Q: The target is a ubiquitin-like domain-containing protein from Rummeliibacillus, with this sequence: MNHKRVTIDFMQSGGGNYDIAISQKMTVKQLLQSLAASLHTSIDLNSVIKLPLKQKTMMPEDRFMDYSISNGELLVVYSEQDKKGES

The starting nanobody, numbered sequentially along its chain, is: QVQLVESGGGLVQAGDSLRLSCAASGRSISNYGMGWFRQALGKEREFVAVISSSGGRTYYTDSVKGRFTISRDNAKNTVYLQMNSLKPEDTAVYYCARLELIPAGPYPIFLFVPYWGQGTQVTVSS

Predicted starting complex, target first:
């Protein structure tokens, strides 16, 4: 399996940063669901992930393999409340 | 607090084997997954191999699968990487890391706890 090492950033919802390695076959929703369960915290599973270095946004059903994710990528999580500020 | 010291690197020829060791001190690693990562010159650090805390599950990046074997000896607080059939593209500094495996169906997530050490250089000449 070809996991990519990334930093996932929950700062928009008041959370922290985590260094993780993820399978590129995962969707955004699968990643967030697994992290919510393991970190014992509430995460909005309809959140999007912004890739600031690529200026792209991943929707919950998008897979990381479709976005050319590289090692060292930053994943910024935006919840429903954060989406209002985006437009 | 845990300290990790990598050793066993060196200069070898393509096709040779090396065995890397990662000796942990300060705390037992028996409750943690452990991994090997590498950084070639001018590249970001990449996943190589991960082993679960019990040793029952192992995971490898595709480019090393079938050539590298990760193992652990919890009694010696040590993790190993056996590297066979080495290629020039395996040239890198190799780092050991402590991590947690987060279940995610067939795609476990590796959550890193900061690793300690300066790595060990592996150089494979053609």
């Amino acid at each position: 399996m070809n996991h990519k090492r990334v930093t996932i950033d929950f700062m928009q919802s008041g959370g922290g940063n985590y260094d993780i390695a993820i399978s590129q076959k995962m969707t955004v929703k699968q990643l967030l669901q697994s992290l919510a369960a393991s970190l014992h915290t509430s995460i909005d599973l309809n959140s999007v992930i912004k890739l600031p270095l690529k200026q792209k946004t991943m929707m919950p059903e998008d897979r990381f393999m479709d976005y050319s994710i590289s090692n060292g990528e930053l994943l910024v999580v935006y919840s429903e409340q954060d989406k209002k500020g985006e437009s | 607090q845990v300290q990790l010291v990598e050793s066993g690197g060196g200069l070898v020829q393509a096709g040779d084997s090396l065995r890397l060791s990662c000796a942990a001190s300060g705390r037992s690693i028996s409750n943690y997954g452990m991994g090997w990562f590498r950084q070639a010159l001018g590249k970001e650090r990449e996943f190589v191999a991960v082993i679960s805390s019990s040793g029952g599950r192992t995971y490898y990046t595709d480019s090393v699968k079938g050539r590298f074997t990760i193992s652990r000896d919890n009694a010696k607080n040590t993790v190993y990487l056996q590297m066979n059939s080495l290629k020039p593209e395996d040239t890198a500094v190799y780092y050991c890391a402590r991590l947690e495996l987060i279940p995610a169906g067939p795609y476990p997530i590796f959550l890193f706890v900061p690793y300690w050490g300066q790595g060990t250089q592996v150089t494979v000449s053609s």

A: All structures and binding effects here are computed rather than measured, and they may be mistaken.

Q: What does Leu111His do in the binder's CDR3?

A: Predicted affinity is far lower. Leu111 lies against the target's strand residues Tyr18 and Ile20, whereas the histidine variant has no reliable bound pose. A polar ring is probably a poor partner for these largely hydrophobic side chains.

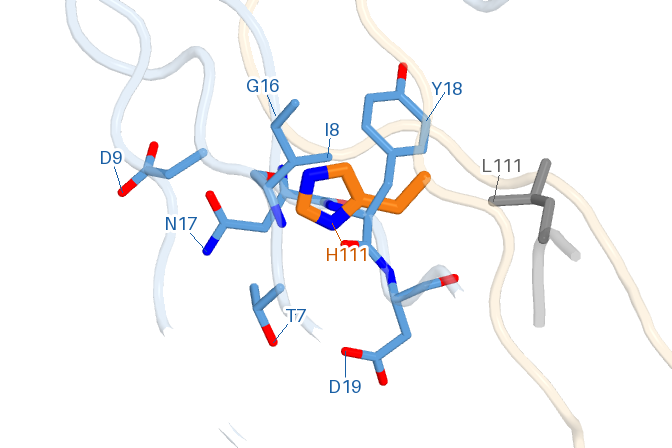
Leu111His is overlaid on the earlier pose near target Tyr18 and Asp19, with the old side chain gray, the new one orange and target residues blue. In every panel, a dashed line is a polar contact in that particular model; the text goes by what most predictions agree on, which may be fewer bonds.

Q: What about Glu100Lys, earlier in the same loop?

A: This mutation is predicted to be beneficial, and the variant becomes the template. Neither glutamate nor lysine holds a steady contact with the target here, so the contacts do not explain the gain. Reversing the charge might influence the loop's shape or longer-range electrostatics.

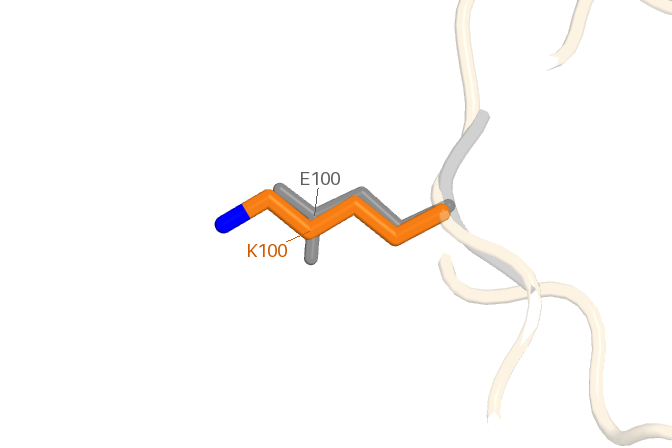
Glu100Lys is shown with no target residue near enough to draw.

Q: How does Phe112Lys, also in CDR3, compare with that template?

A: The calculation strongly disfavors it. Phe112 packs against the target's Arg5, Asp19, Ile20 and Ala21, and its backbone hydrogen-bonds to that of Asp19. With lysine, no dependable complex emerges. Although Asp19 is acidic, a positive charge may sit badly beside Arg5 and the nonpolar residues.

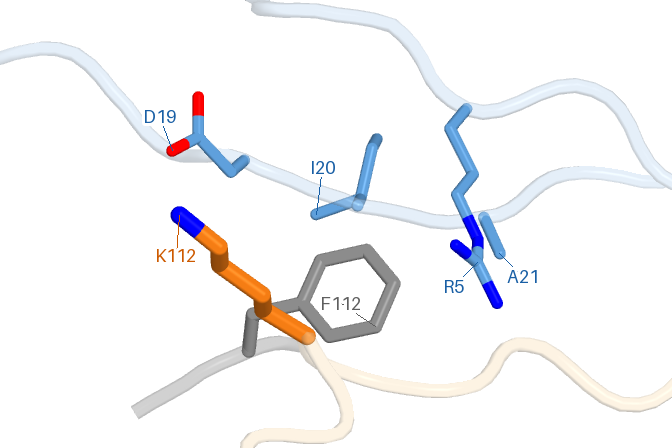
Phe112Lys is shown with target Arg5, Asp19, Ile20 and Ala21.

Q: And Phe112His?

A: By the model, it is much less likely to bind. Histidine keeps a flat ring, but the placement of the binder becomes uncertain. The packing that phenylalanine makes across target Arg5 and Asp19 to Ala21 seems to need a less polar surface.

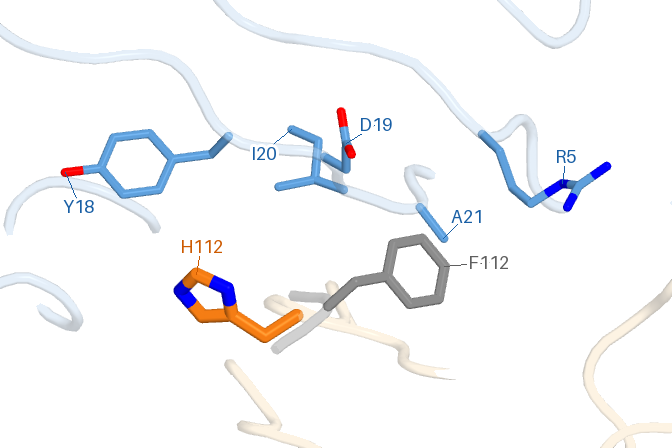
Phe112His is shown with target Arg5 and Tyr18 through Ala21.

Q: What happens with Phe112Tyr?

A: Predicted affinity drops sharply, and the model settles on no trustworthy pose. Tyrosine adds only a hydroxyl to the ring that rests on the target's strands. That group may lack either room or a hydrogen-bond partner.

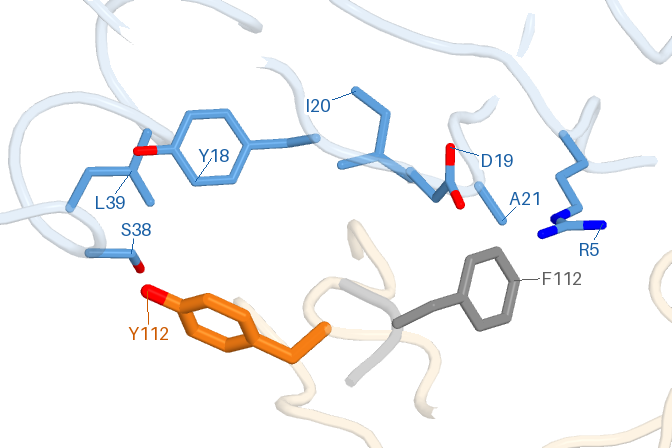
Phe112Tyr is shown among target Arg5, Tyr18 through Ala21, Ser38 and Leu39.

Q: Suppose Tyr107Thr, Leu111Phe and Phe112Lys are made together in CDR3.

A: The combination is predicted to be highly deleterious. In the template, Tyr107 touches the target's Ser23 and Lys25, while Leu111 and Phe112 lie along Tyr18 to Ala21. The variant has no credible pose. Phe112Lys is damaging enough alone, so little can be inferred about the other two mutations.

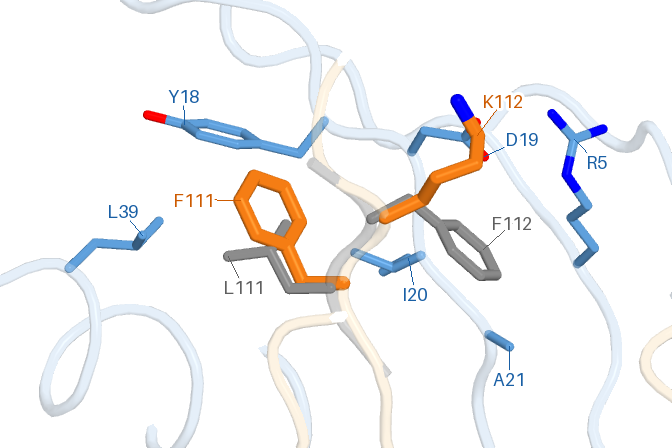
Leu111Phe and Phe112Lys are overlaid on the earlier pose beside target Arg5, Tyr18 through Ala21 and Leu39.

Q: What is the effect of Phe110Asn in the same loop?

A: It is heavily disfavored by the calculation. Phe110 rests on the target's His3 and Ala21 and forms a backbone hydrogen bond with Ala21. Asparagine leaves the binding mode unresolved. It could in principle make the same backbone bond, so losing the broad nonpolar ring is the likelier cause.

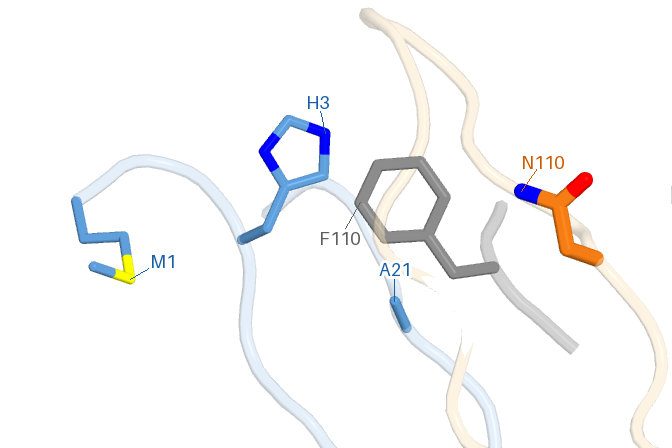
Phe110Asn is shown with target Met1, His3 and Ala21.

Q: How does Phe112Trp fare?

A: The model makes this variant far less likely to bind and cannot place it with confidence. Tryptophan is aromatic and mostly hydrophobic, but its double ring may be too bulky for the space phenylalanine occupies by target Arg5 and Ile20.

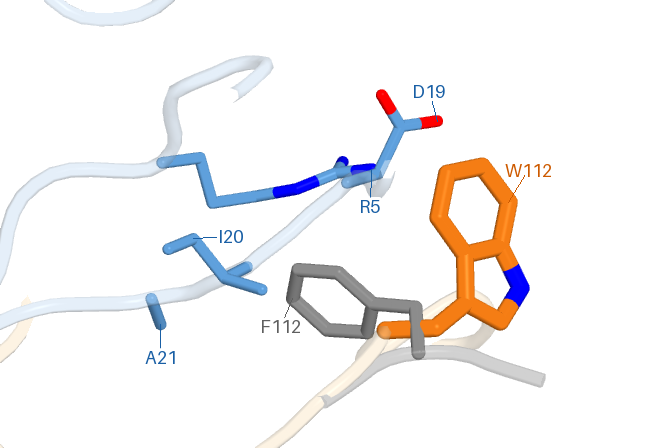
Phe112Trp is shown beside target Arg5, Asp19, Ile20 and Ala21.

Q: What about combining Ala104Leu, Tyr107Ala and Phe112Ala in CDR3?

A: Predicted affinity is much lower, with no reliable pose. Ala104, which only grazes the target's Met26 and Ser34, grows larger. Meanwhile the binder loses the rings that meet target Ser23 and Lys25 and the strand around Ile20. Either added bulk or lost packing could matter, and this variant cannot separate them.

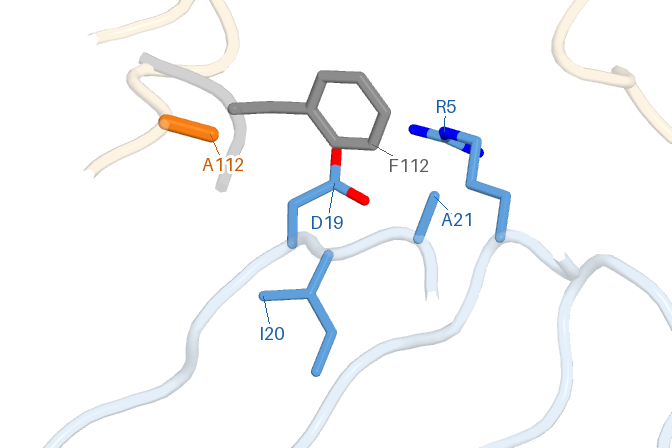
Phe112Ala is overlaid on the earlier pose with target Arg5, Asp19, Ile20 and Ala21.

Q: And Ala104Val by itself?

A: It is predicted to be strongly deleterious. Alanine brushes target Met26 and Ser34, whereas valine packs properly against Met26, so the contacts do not account for the loss. Perhaps a branched side chain strains this part of CDR3. An added contact need not improve a design.

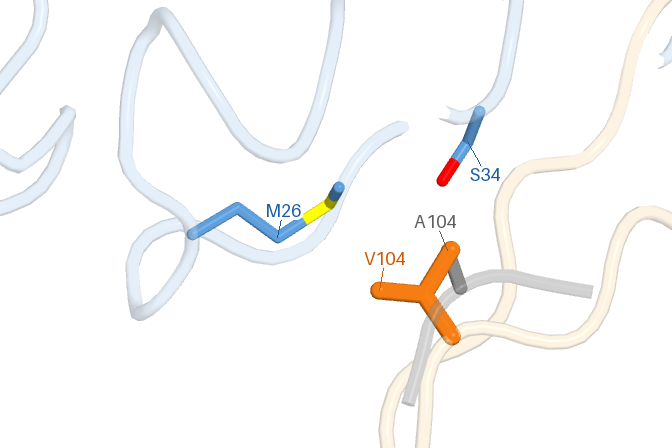
Ala104Val is shown with target Met26 and Ser34.

Q: What do the CDR3 mutations Pro103Ala, Leu111Val and Phe112Tyr do together?

A: The calculation disfavors them by a wide margin. Pro103 only skims the target's Ser34, while Leu111 and Phe112 cover its strand from Tyr18 to Ala21. No convincing complex remains. Phe112Tyr alone has a similar effect, so the other mutations fail to rescue it, but their own effects are unknown.

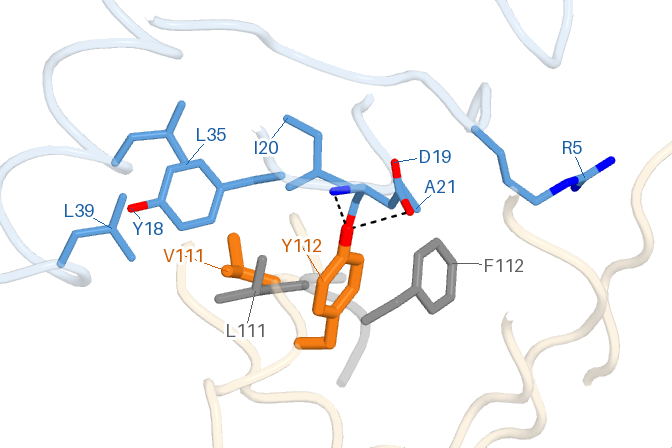
Phe112Tyr and Leu111Val are shown with target Arg5, Tyr18 through Ala21, Leu35 and Leu39.

Q: What comes of Ile102Thr, also in CDR3?

A: Binding becomes much less likely, by the model. Ile102 leans on Ser34 and Ser38 in the target's helix, and with threonine the pose is uncertain. Threonine keeps the branching but is smaller and polar, which suggests that nonpolar bulk matters here even against serines.

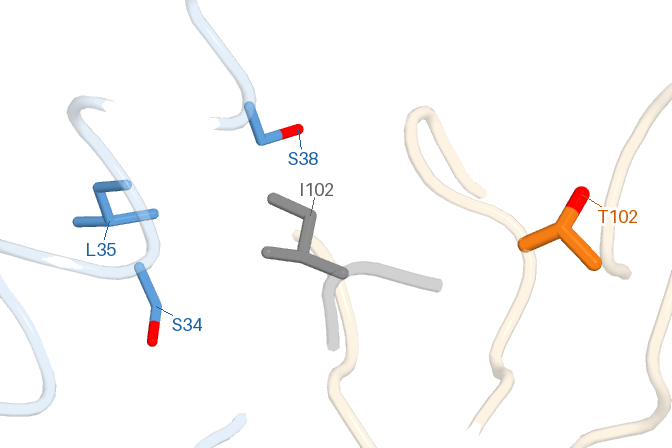
Ile102Thr is overlaid on the earlier pose next to target Ser34, Leu35 and Ser38.

Q: How about Leu101Ile, Pro106Asp and Val113Ser together in that loop?

A: Predicted affinity is higher, and all three join Lys100 in the new template. None of these positions contacts the target steadily, before or after. Elsewhere, the binder's Lys100 gains hydrogen bonds to the side chain and backbone of target Ser38, and its Tyr107 gains one to target Lys25. The loop may be settling differently, but no single mutation can be credited.

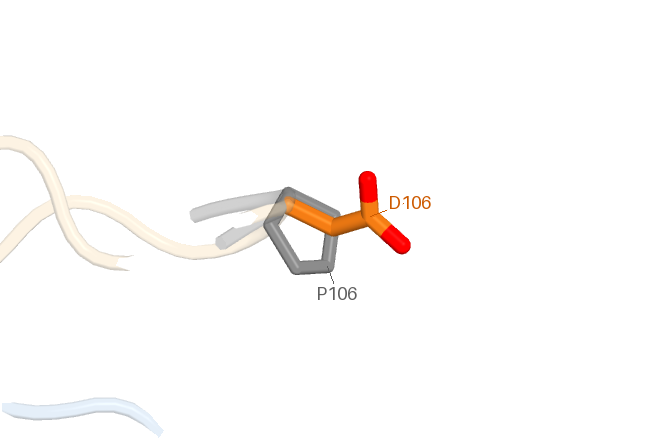
Pro106Asp is shown with no target residue close enough to draw.

Q: What does Phe112Pro do on this template?

A: It is predicted to be severely deleterious. Proline still touches target Asp19, but loses the packing on Arg5, Ile20 and Ala21. The backbone hydrogen bond to Asp19 also goes, consistent with proline having no amide hydrogen to donate.

The binder's Arg45 gains a hydrogen bond involving backbone with target Arg5. However, its Phe47 leaves target Met1, and its Lys100 loses the bond to the Ser38 side chain.

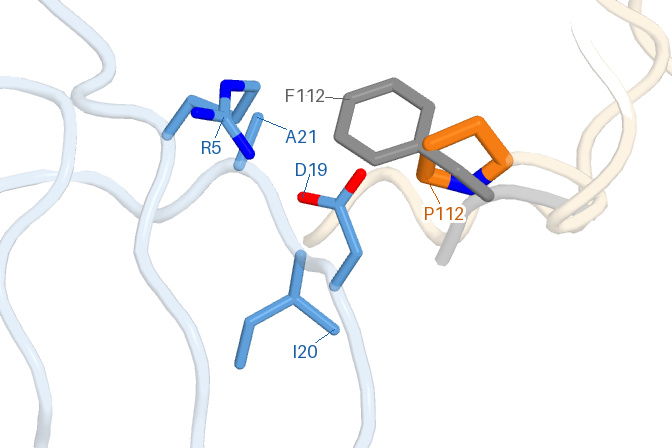
Phe112Pro is shown with target Arg5, Asp19, Ile20 and Ala21.

Q: And Phe112Ile?

A: The calculation favors it, so it is carried into the template. Isoleucine gives up target Ala21 but keeps the packing on Arg5, Asp19 and Ile20, along with the backbone bond to Asp19. In the binder's framework, Phe37 now reaches target Arg5, and Asp62 adds a backbone-to-backbone bond with target Met1. The binder's Leu111 slips off Ile20, and its Lys100 loses the bond to the Ser38 backbone.

Isoleucine is nonpolar, compact and well suited to an extended backbone, which may let the framework sit closer. An aromatic ring appears unnecessary here.

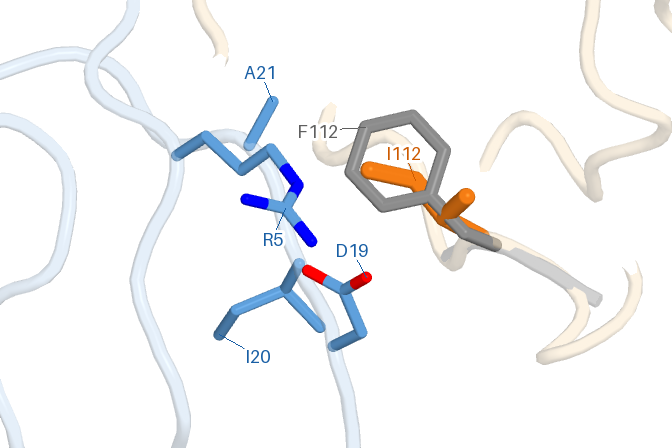
Phe112Ile is shown against target Arg5, Asp19, Ile20 and Ala21.

Q: What about Phe110Ala?

A: This lowers predicted affinity greatly. Alanine preserves the backbone bond with target Ala21, but loses the ring's packing on Met1, His3 and Ala21. The binder's Phe47 also comes off Met1. Its Lys100 regains the bond to the Ser38 backbone and its Arg45 moves away from the like-charged target Arg5, yet these do not compensate. As with asparagine, the missing ring is the probable cause.

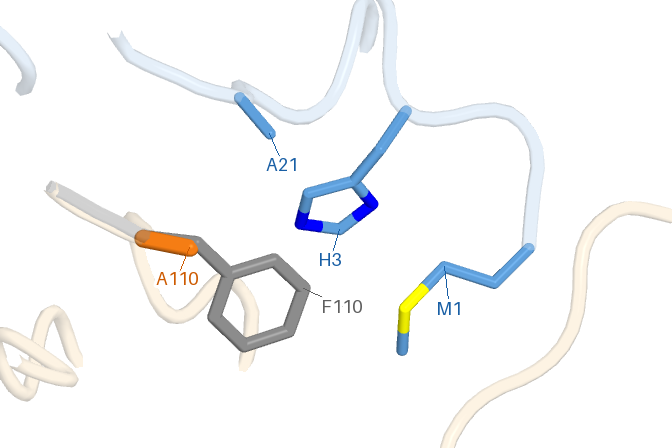
Phe110Ala is shown beside target Met1, His3 and Ala21.

Q: What does Tyr107Thr do on its own?

A: It is predicted to be neutral, and the template keeps tyrosine. Tyr107 packs against the target's loop residues Ser23 and Lys25, while threonine makes only glancing contact with His3 and Ser23. That packing apparently contributes little.

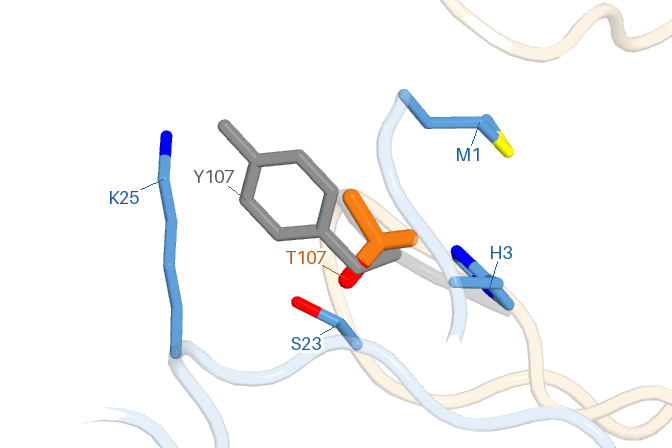
Tyr107Thr is shown with target Met1, His3, Ser23 and Lys25.

Q: Which design is best overall?

A: The template carrying Glu100Lys, Leu101Ile, Pro106Asp, Phe112Ile and Val113Ser has a confidently modelled interface, and its predicted affinity is far higher than at the start. Its sequence is: QVQLVESGGGLVQAGDSLRLSCAASGRSISNYGMGWFRQALGKEREFVAVISSSGGRTYYTDSVKGRFTISRDNAKNTVYLQMNSLKPEDTAVYYCARLKIIPAGDYPIFLISPYWGQGTQVTVSS

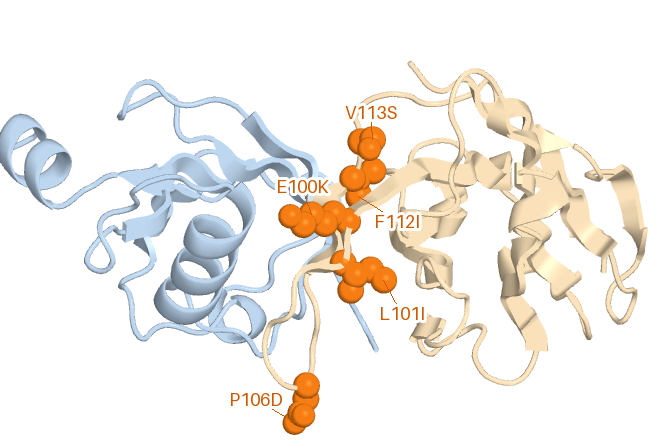
The whole final complex is shown with the target pale blue, the binder pale orange and the side chains that differ from the start as orange spheres.

Q: What does this target want from a binder?

A: The predictions favor a hydrophobic CDR3 segment laid along the target's strand from Tyr18 to Ile22, with backbone hydrogen bonds from binder position 110 to Ala21 and from 112 to Asp19. Position 110 does best with phenylalanine, covering target Met1, His3 and Ala21. Position 111 prefers leucine to histidine beside target Tyr18. Position 112 suits a medium-sized nonpolar side chain, with isoleucine ahead of phenylalanine.

Toward the target's helix, the model prefers isoleucine at binder position 102, a small alanine at 104 and lysine at 100, which can hydrogen-bond to target Ser38. The binder's Ile109 packs on target Ile20, Ile22, Met26 and Leu31, and its framework residues Phe47, Tyr59, Tyr60 and Asp62 hold the target's N-terminus, though none of these is tested by mutation. Position 107 tolerates threonine, and loop positions without direct contacts can still offer predicted gains.

The predictions argue against polar replacements at 102, 110 and 111, shrinking 110, enlarging 104 to valine, and placing lysine, histidine, proline or a ring larger than phenylalanine's at 112.